# Fitting an antibody to a DUF4864 protein, two mutations at a time

An oily patch bordered by polar and charged groups asks two things of a binder. It has to bury the nonpolar surface snugly, and it has to repay the polar groups for the water they lose. That is the problem at this site on a DUF4864 domain-containing protein from Alphaproteobacteria, and the binder facing it is an antibody Fv.

Structures and outcomes here are all computational: a prediction, not an assay, decides each verdict.

The target: MQKINSFLKYSLIILFLSFKVEASVLSDKDEGDIINVVKLQLEAFQQDDFETAYSFASPIIKQIFKNADEFKRMVKSGYQAVYRPKSVNFGPVELIDGVPVLIVYLVDPDGIFVTATYTMQKQDNGEWLINGCILNKAVSDEI

The starting antibody: VH: DVQLQQSGAELVRPGASVKLSCKASGYSFTELIVHWVKQTPVHGLEWIGAILVDVGLAAYSQKFKGKATKTADKSSSTAYMELRSLTSEDSAVYYCTIPARRSNFLAYWGQGTLVTVSS VL: DIVMTQSPKSMSMSVGERVTLSCKASENVDNKLSWYQQKPEQSPKLLIYGASTRHTGVPDRFTGSGSATDFTLTLSSVQAEDLADYYCGQNDKNPETFGAGTKLELK

The two are predicted to dock like this:
Amino acid sequence: MQKINSFLKYSLIILFLSFKVEASVLSDKDEGDIINVVKLQLEAFQQDDFETAYSFASPIIKQIFKNADEFKRMVKSGYQAVYRPKSVNFGPVELIDGVPVLIVYLVDPDGIFVTATYTMQKQDNGEWLINGCILNKAVSDEI
Amino acid sequence: DVQLQQSGAELVRPGASVKLSCKASGYSFTELIVHWVKQTPVHGLEWIGAILVDVGLAAYSQKFKGKATKTADKSSSTAYMELRSLTSEDSAVYYCTIPARRSNFLAYWGQGTLVTVSS
Amino acid sequence: DIVMTQSPKSMSMSVGERVTLSCKASENVDNKLSWYQQKPEQSPKLLIYGASTRHTGVPDRFTGSGSATDFTLTLSSVQAEDLADYYCGQNDKNPETFGAGTKLELK
Repeated sequence: MQKINSFLKYSLIILFLSFKVEASVLSDKDEGDIINVVKLQLEAFQQDDFETAYSFASPIIKQIFKNADEFKRMVKSGYQAVYRPKSVNFGPVELIDGVPVLIVYLVDPDGIFVTATYTMQKQDNGEWLINGCILNKAVSDEI
Repeated sequence: DVQLQQSGAELVRPGASVKLSCKASGYSFTELIVHWVKQTPVHGLEWIGAILVDVGLAAYSQKFKGKATKTADKSSSTAYMELRSLTSEDSAVYYCTIPARRSNFLAYWGQGTLVTVSS
Repeated sequence: DIVMTQSPKSMSMSVGERVTLSCKASENVDNKLSWYQQKPEQSPKLLIYGASTRHTGVPDRFTGSGSATDFTLTLSSVQAEDLADYYCGQNDKNPETFGAGTKLELK
């Protein structure tokens, strides 16, 4: 079964594509803004404020989930680790093939380690929005 | 030009499952959303759901939750839809369709896959 | 779910006639309405999107109008190749929903 390998191939493709030249570098302000956007969305989930949580989603995410209610159902059914984490540790912001990525280390409600990989998108007005989130649960306790 | 190639017709028995595929090519946008639409004479066109191929994120019509499961393979630009516990109600033509760049307007349609559930 | 109501269910007309098809949404869908043409054994073909914008390659005899809940597709001079089923569909809210269609037939 290659489902896990397909997920890993996606991540590897992003990393290898970062060899292409990037003219821009994330500033300290950009990194702070990216972390803050994700932090605010996590806080909005804690308050069951899905209008606010939805407001941080990028246009492409809003194209598939067309209102906060549909977004809420998706998060509650498939994203428990970001909806109700037992712990949250912000990792690095990196550029992968020109795409800003934030790694967040979570413990889900069942106590399982989960890595959330956020793909971030800067809007024309300078605002940062969440363009994707991939959850990767640990299958084994690797150090 | 954008092309959507769907898998061939299926003749299946009640209770079985079927997995339909839709391969997209010729598009120029970096983010691909594939929609699925069921068509029957009785109910007409019914939206089943959509999947964002890059990350496998899916939305479903509530009517089809539990019946349909959507997956995707980003490396081949292919969306899949599995229909479970088939009944005669599932006999239909199933279309995949994708919107025009950065819109929700369903501009490109596959040729359709006929699924026939014989009792 | 947003119910899309099309009228009439069918219409007989002669070549060259002006035809008007109606689509009404049970809720405000802004301008997020499309019109589709479907001929026998074919996939739906997008004609109009955004209520009034013709898709590439669609003849200018097809005109979409309306907003919010009331929408109209007008064919200014129907030709034989326009004989088909016509559907409206909204994409403002999930689930996306379609009308039951209007069949255009030759008199």

Numbering runs sequentially along each chain. Antibody residues are labelled heavy or light, and all others belong to the target.

In the starting model, the heavy chain covers a hydrophobic stretch that includes the target's Ile60, Ile64, Phe65, Met74, Tyr79 and Ile134, while heavy CDR3 meets Gln63. Light CDR3 gathers around Lys66 and Glu70, with light Glu96 forming a salt bridge to the lysine. Each candidate is built on the running best and compared with it.

## Light Asn91 to Asp, light Asp92 to Leu

In CDR3, light Asn91 hydrogen-bonds to Lys66 through its backbone, and light Asp92 only grazes that lysine. Under this variant, interaction with the target is predicted to be favoured, and both mutations carry forward.

The backbone bond survives and light Leu92 stays marginal. Heavy Asn104 loses a hydrogen bond to Gln63 but now rests against Lys66. Shifting the negative charge to light position 91 may suit the lysine, though neither mutation is tested alone.

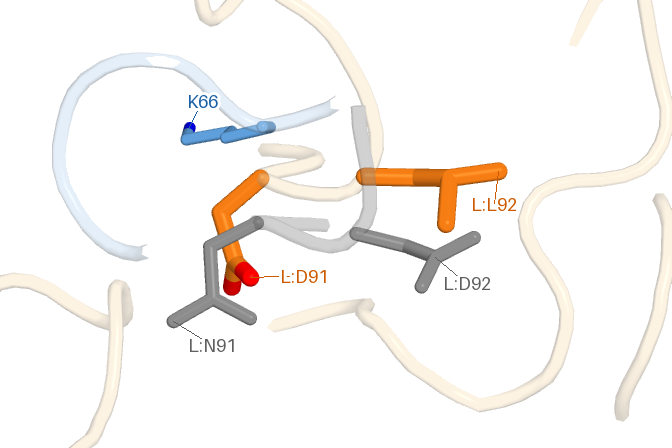
Light Asn91 to Asp and Asp92 to Leu near Lys66, with old side chains gray, new ones orange and target residues blue. Here and below, any dashes link polar atoms that lie close in one sampled model; the text counts only contacts that most of the models share.

## Heavy Glu31 to Thr, heavy Ala59 to Val

Heavy Glu31, in CDR1, lies against Ile60 and hydrogen-bonds to Asn131. Heavy Ala59, in CDR2, sits on Ile64 and Phe65. With these mutations introduced, the predicted verdict is a large impairment.

No reliable pose emerges. Threonine may be too short to reach Asn131, or valine too bulky for the alanine's niche.

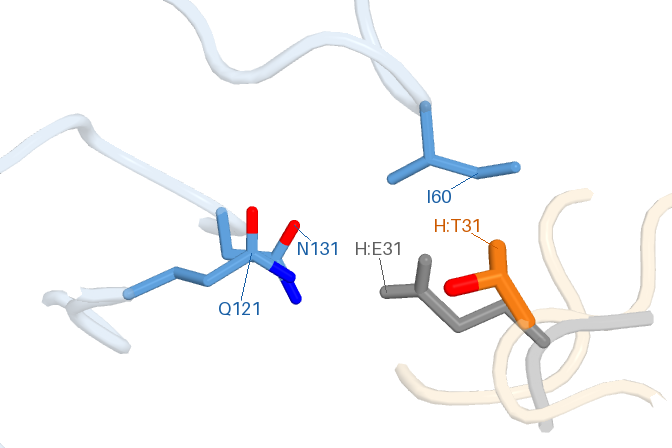
Heavy Glu31 to Thr, overlaid on the earlier pose, with Ile60, Gln121 and Asn131.

## Light Leu92 to Thr, light Asn94 to Ile

Light Leu92 only brushes Lys66, while light Asn94 hydrogen-bonds to Lys66, Glu70 and the backbone of Ile64. The mutated antibody is expected to bind much less readily.

Its placement is uncertain. Isoleucine's side chain cannot form hydrogen bonds, which makes it the likelier cause.

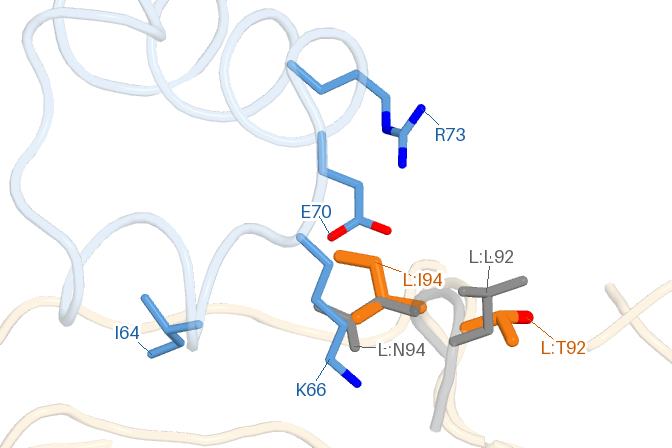
Light Asn94 to Ile and Leu92 to Thr, overlaid on the earlier pose, with Ile64, Lys66, Glu70 and Arg73.

## Heavy Ile33 to Tyr, heavy Asn104 to Thr

Heavy Ile33, in CDR1, nestles against Ile60, Gln63 and Ile64, and heavy Asn104, in CDR3, leans on Lys66. Here's what the pair does: it sharply lowers predicted affinity.

The model finds no convincing complex. A tyrosine ring could crowd the target's helix, although the threonine may contribute.

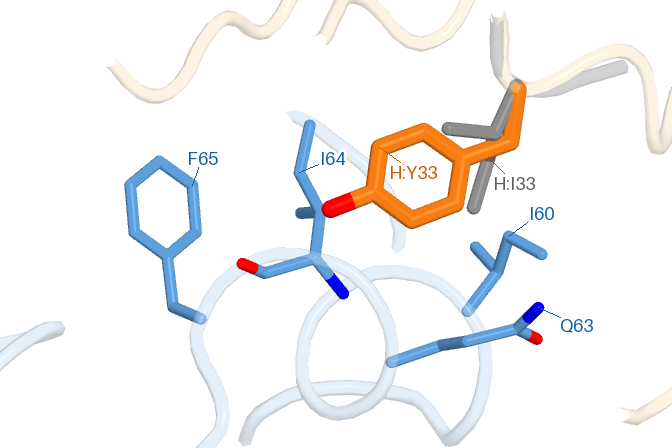
Heavy Ile33 to Tyr, overlaid on the earlier pose, with Ile60, Gln63, Ile64 and Phe65.

## Heavy Ile33 to Arg, heavy Pro99 to Val

Heavy Ile33 changes again, now alongside heavy Pro99, a CDR3 residue just within reach of Gln63. In simulations, this variant is predicted to bind far less favourably than the running best.

The pose is unresolved. Like tyrosine, arginine puts a larger, more polar group against the target's isoleucines, and removing proline may also loosen the loop.

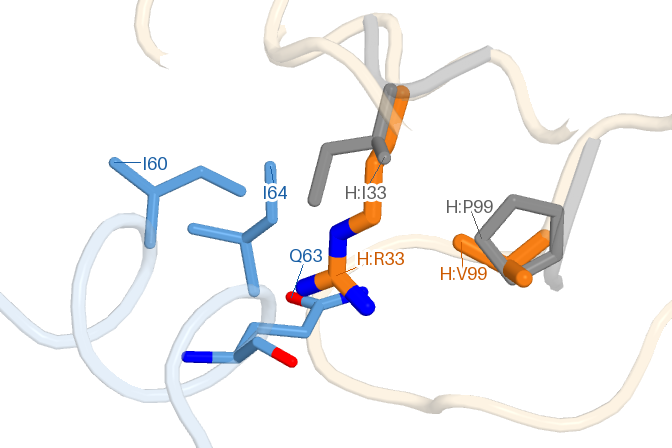
Heavy Ile33 to Arg and Pro99 to Val, overlaid on the earlier pose, with Ile60, Gln63 and Ile64.

## Heavy Glu31 to Arg, heavy Leu32 to Ile

Heavy Glu31 contacts Ile60 and Asn131, while its neighbour heavy Leu32 has no lasting target contact. Under this variant, the modelled interaction is strongly disfavoured.

There is no dependable pose to inspect. Both replacements of the glutamate remove its carboxylate, so that group may matter, but each comes with a second mutation.

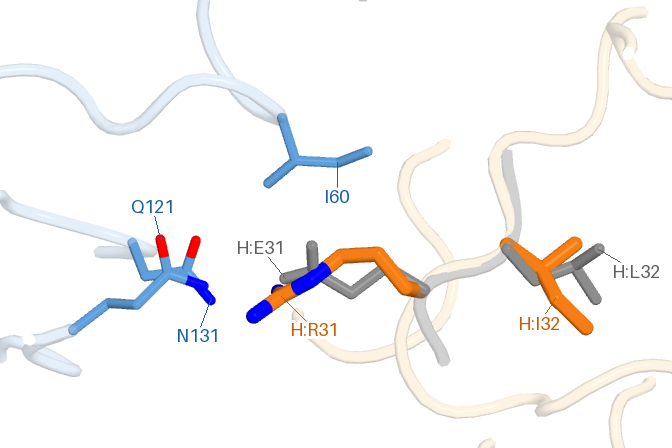
Heavy Glu31 to Arg and Leu32 to Ile, overlaid on the earlier pose, with Ile60, Gln121 and Asn131.

## Heavy Leu57 to Ser, light Asn94 to Asp

Heavy Leu57, in CDR2, fits among Ile61, Phe65, Met74 and Tyr79. Light Asn94 bonds to Ile64, Lys66 and Glu70. If both are replaced, the computed verdict is a severe impairment.

The antibody has no clear placement. Serine probably leaves the hydrophobic pocket underfilled, and aspartate would bring negative charge toward Glu70.

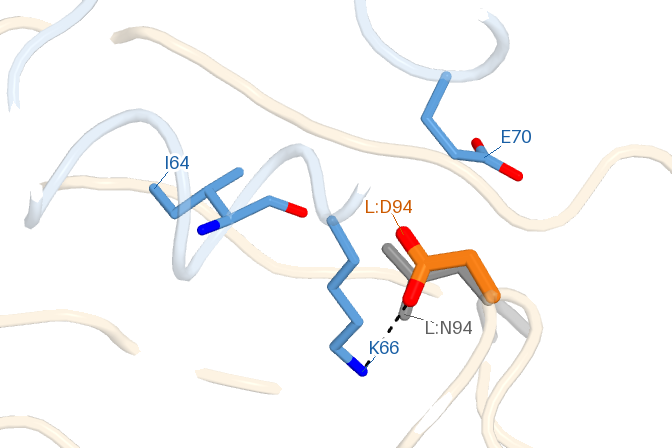
Light Asn94 to Asp with Ile64, Lys66 and Glu70.

## Heavy Leu57 to Asp, heavy Asn104 to Met

Heavy Leu57 gives up the same pocket, and heavy Asn104 its place beside Lys66. The antibody is now predicted to bind much less readily.

The model settles on no trustworthy arrangement. Burying a carboxylate among nonpolar side chains is costly, which could explain the drop, though the methionine's share is unknown.

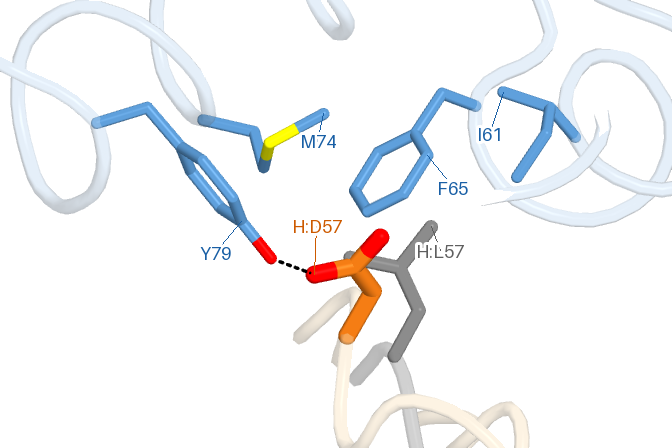
Heavy Leu57 to Asp with Ile61, Phe65, Met74 and Tyr79.

## Heavy Ala59 to Val, heavy Arg102 to Ser

Heavy Ala59 touches Ile64 and Phe65, and heavy Arg102, in CDR3, skims Gln63. Together, the mutations lower predicted affinity.

The drop is plain but milder than the earlier ones, and the pose is again uncertain. Valine at heavy position 59 has now fared poorly with two different partners, suggesting there is little room beyond a methyl group.

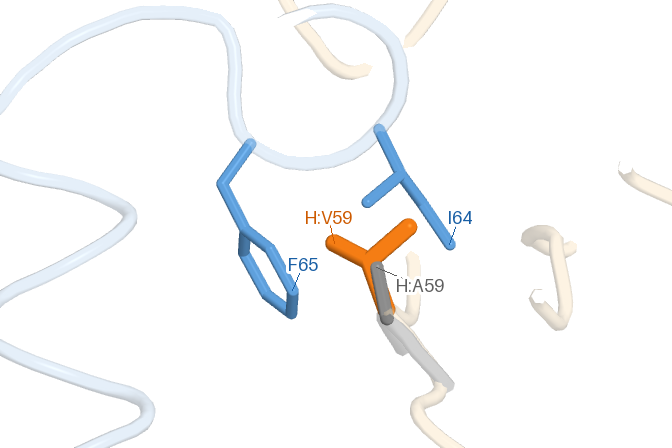
Heavy Ala59 to Val with Ile64 and Phe65.

## Heavy Leu57 to Met, heavy Ala58 to Val

Heavy Leu57 occupies the pocket around Phe65, while heavy Ala58 has only glancing contact with Ile64 and Phe65. In simulations, this variant is predicted to bind more favourably, and it becomes the running best.

Heavy Met57 keeps Ile61, Phe65 and Tyr79, gives up Met74, and reaches Gly132 and Cys133 on a target strand. Heavy Val58 just brushes Phe65 and Met74. Methionine's long, flexible, nonpolar chain plausibly fits the pocket better, but the gain belongs to the pair.

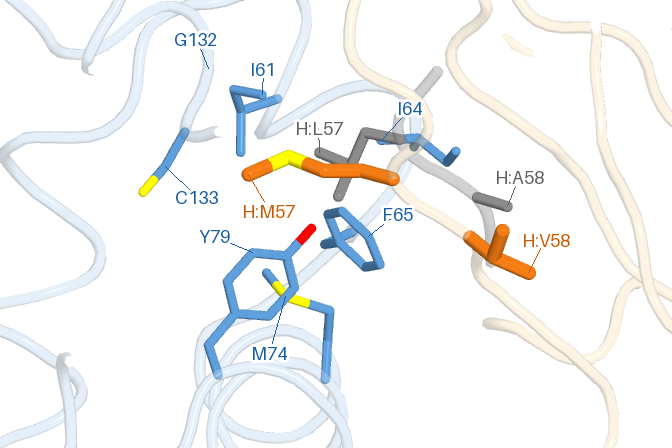
Heavy Leu57 to Met and Ala58 to Val with Ile61, Ile64, Phe65, Met74, Tyr79, Gly132 and Cys133.

## Heavy Ser103 to Leu, light Leu92 to Trp

Heavy Ser103, in CDR3, hydrogen-bonds to Gln63 through its backbone, and light Leu92 sits at the fringe of Lys66. Under this variant, the predicted interaction is essentially unaffected, so the running best stays.

Heavy Leu103 keeps the bond, which needs no particular side chain, and the tryptophan remains peripheral. Light Asp91 loses its bond to Lys66 and light Asn94 its packing there, at no evident net cost.

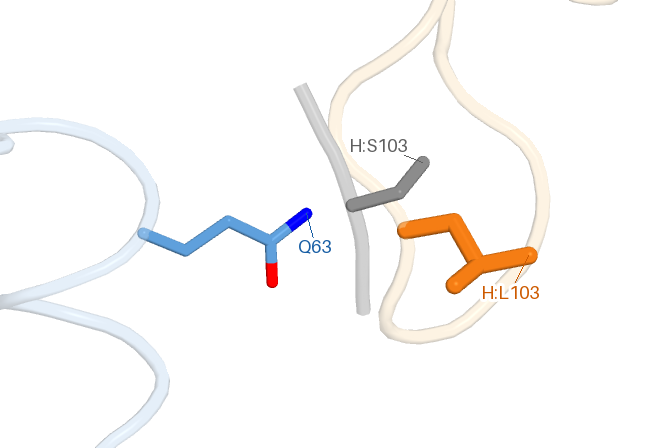
Heavy Ser103 to Leu with Gln63.

## Heavy Arg101 to Lys, heavy Arg102 to Gly

In CDR3, heavy Arg101 makes no persistent target contact and heavy Arg102 only grazes Gln63. With these mutations introduced, the predicted verdict is a large improvement, and both carry forward.

The contacts do not explain it: the lysine stays clear of the target and the glycine remains marginal. Glycine may permit a more comfortable loop shape, or shedding positive charge may help. Serine also removed that charge in a candidate that fared worse, but it came with heavy Val59.

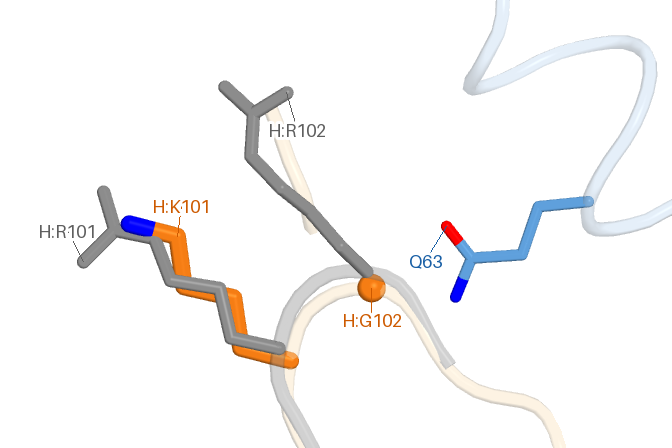
Heavy Arg102 to Gly and Arg101 to Lys with Gln63.

## Heavy Asn104 to Leu, light Asn94 to Asp

Heavy Asn104 now hydrogen-bonds to the backbone of Gln63 and rests against Gln63 and Lys66. Light Asn94 still links Ile64, Lys66 and Glu70. With both mutated, the antibody is expected to bind far less readily.

The leucine keeps the packing but loses the hydrogen bond. Light Asp94 gains a salt bridge to Lys66, yet loses the bond to the Ile64 backbone and sits close to the like-charged Glu70. An amide can both donate and accept hydrogen bonds, whereas a carboxylate only accepts, so the salt bridge probably fails to repay the losses.

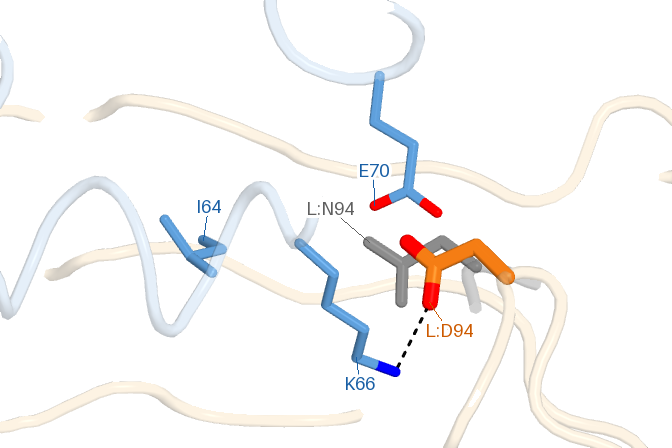
Light Asn94 to Asp with Ile64, Lys66 and Glu70.

## Heavy Val55 to Arg, heavy Met57 to Ile

Heavy Val55, in CDR2, covers Gly132 and Ile134, and heavy Met57 spans the pocket from Ile61 to Cys133. Here's what the pair does: it steeply lowers modelled affinity.

The arginine makes only faint contact with Thr119 and Asn131, and the isoleucine retains just Phe65. Both lose their hold on the strand, suggesting that reach and shape matter along with hydrophobicity.

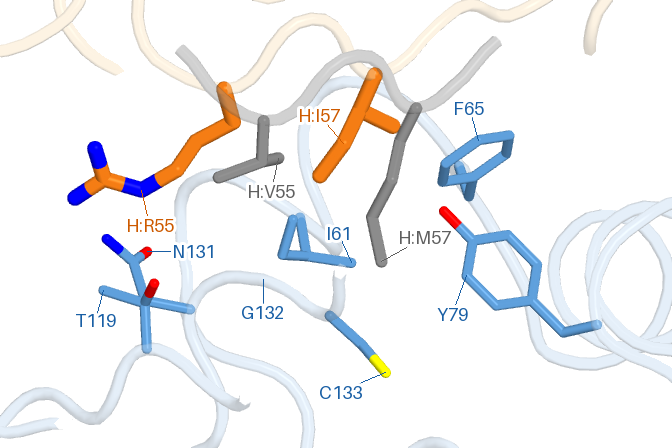
Heavy Met57 to Ile and Val55 to Arg with Ile61, Phe65, Tyr79, Thr119, Asn131, Gly132 and Cys133.

## Heavy Leu52 to Val, light Asn94 to Tyr

Heavy Leu52, in CDR2, presses on Ile60, and light Asn94 holds its hydrogen-bond network. In simulations, this variant is predicted to bind much less favourably than the running best.

No credible pose results. Valine may fall short of Ile60, and tyrosine, like isoleucine and aspartate, probably cannot reproduce the compact amide's bonds.

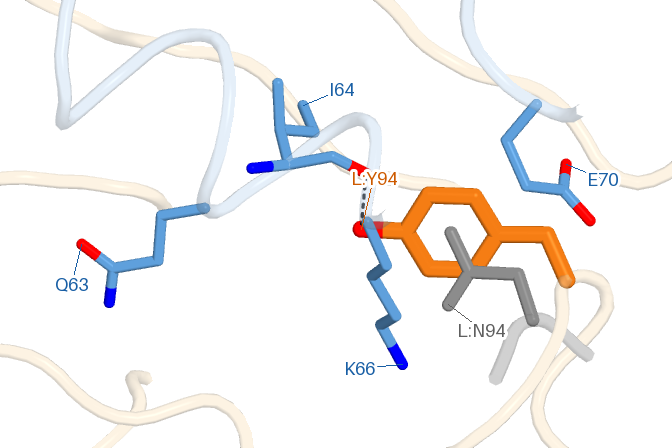
Light Asn94 to Tyr with Gln63, Ile64, Lys66 and Glu70.

## Heavy Ser103 to Asp, light Leu92 to Phe

Heavy Ser103 offers its backbone to Gln63, and light Leu92 lightly brushes Lys66. Under this variant, the computed interaction is about the same, and neither mutation is kept.

Heavy Asp103 preserves the backbone bond and the phenylalanine stays marginal. As with tryptophan, light Asp91 loses its bond to Lys66. Both mutated positions appear tolerant.

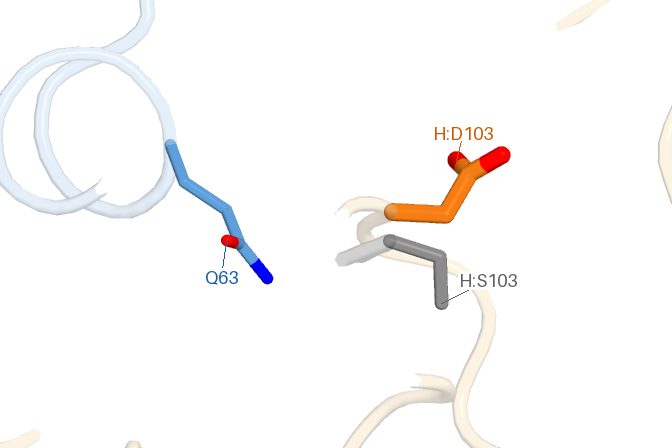
Heavy Ser103 to Asp with Gln63.

## The overall best

The best design carries light Asp91 and Leu92 with heavy Met57, Val58, Lys101 and Gly102. It is predicted to bind far better than the start, with a confidently modelled interface.

Its sequence: VH: DVQLQQSGAELVRPGASVKLSCKASGYSFTELIVHWVKQTPVHGLEWIGAILVDVGMVAYSQKFKGKATKTADKSSSTAYMELRSLTSEDSAVYYCTIPAKGSNFLAYWGQGTLVTVSS VL: DIVMTQSPKSMSMSVGERVTLSCKASENVDNKLSWYQQKPEQSPKLLIYGASTRHTGVPDRFTGSGSATDFTLTLSSVQAEDLADYYCGQDLKNPETFGAGTKLELK

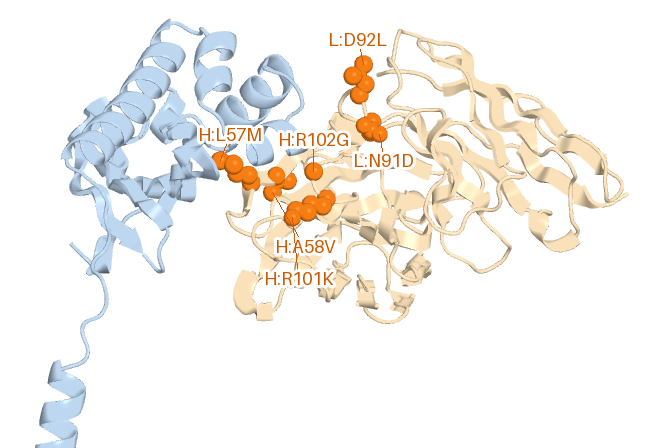
The final complex, with the target pale blue, the antibody pale orange and side chains that differ from the start as orange spheres.

## What this target wants

Because every candidate pairs two mutations, lessons about single positions are inferences.

On the hydrophobic face, the predictions favour closely fitted nonpolar side chains: heavy Ile33 and Leu52 on Ile60, small heavy Ala50 and Ala59 on Ile64, heavy Val55 on Ile134, and a long, flexible heavy Met57 reaching past Phe65 to the strand.

At the polar edge, they favour neutral amides at light Asn94 and heavy Asn104, with light Glu96 pairing with Lys66. Heavy position 103 contacts the target through its backbone and, like light position 92, accepts varied side chains. Heavy Lys101 and Gly102 are favoured together despite having almost no target contact.

The predictions argue against polar or charged groups on the hydrophobic face, extra bulk at heavy positions 33 and 59, and negative charge beside Glu70. They also counsel caution in replacing heavy Glu31, although it is not among the final model's main contacts.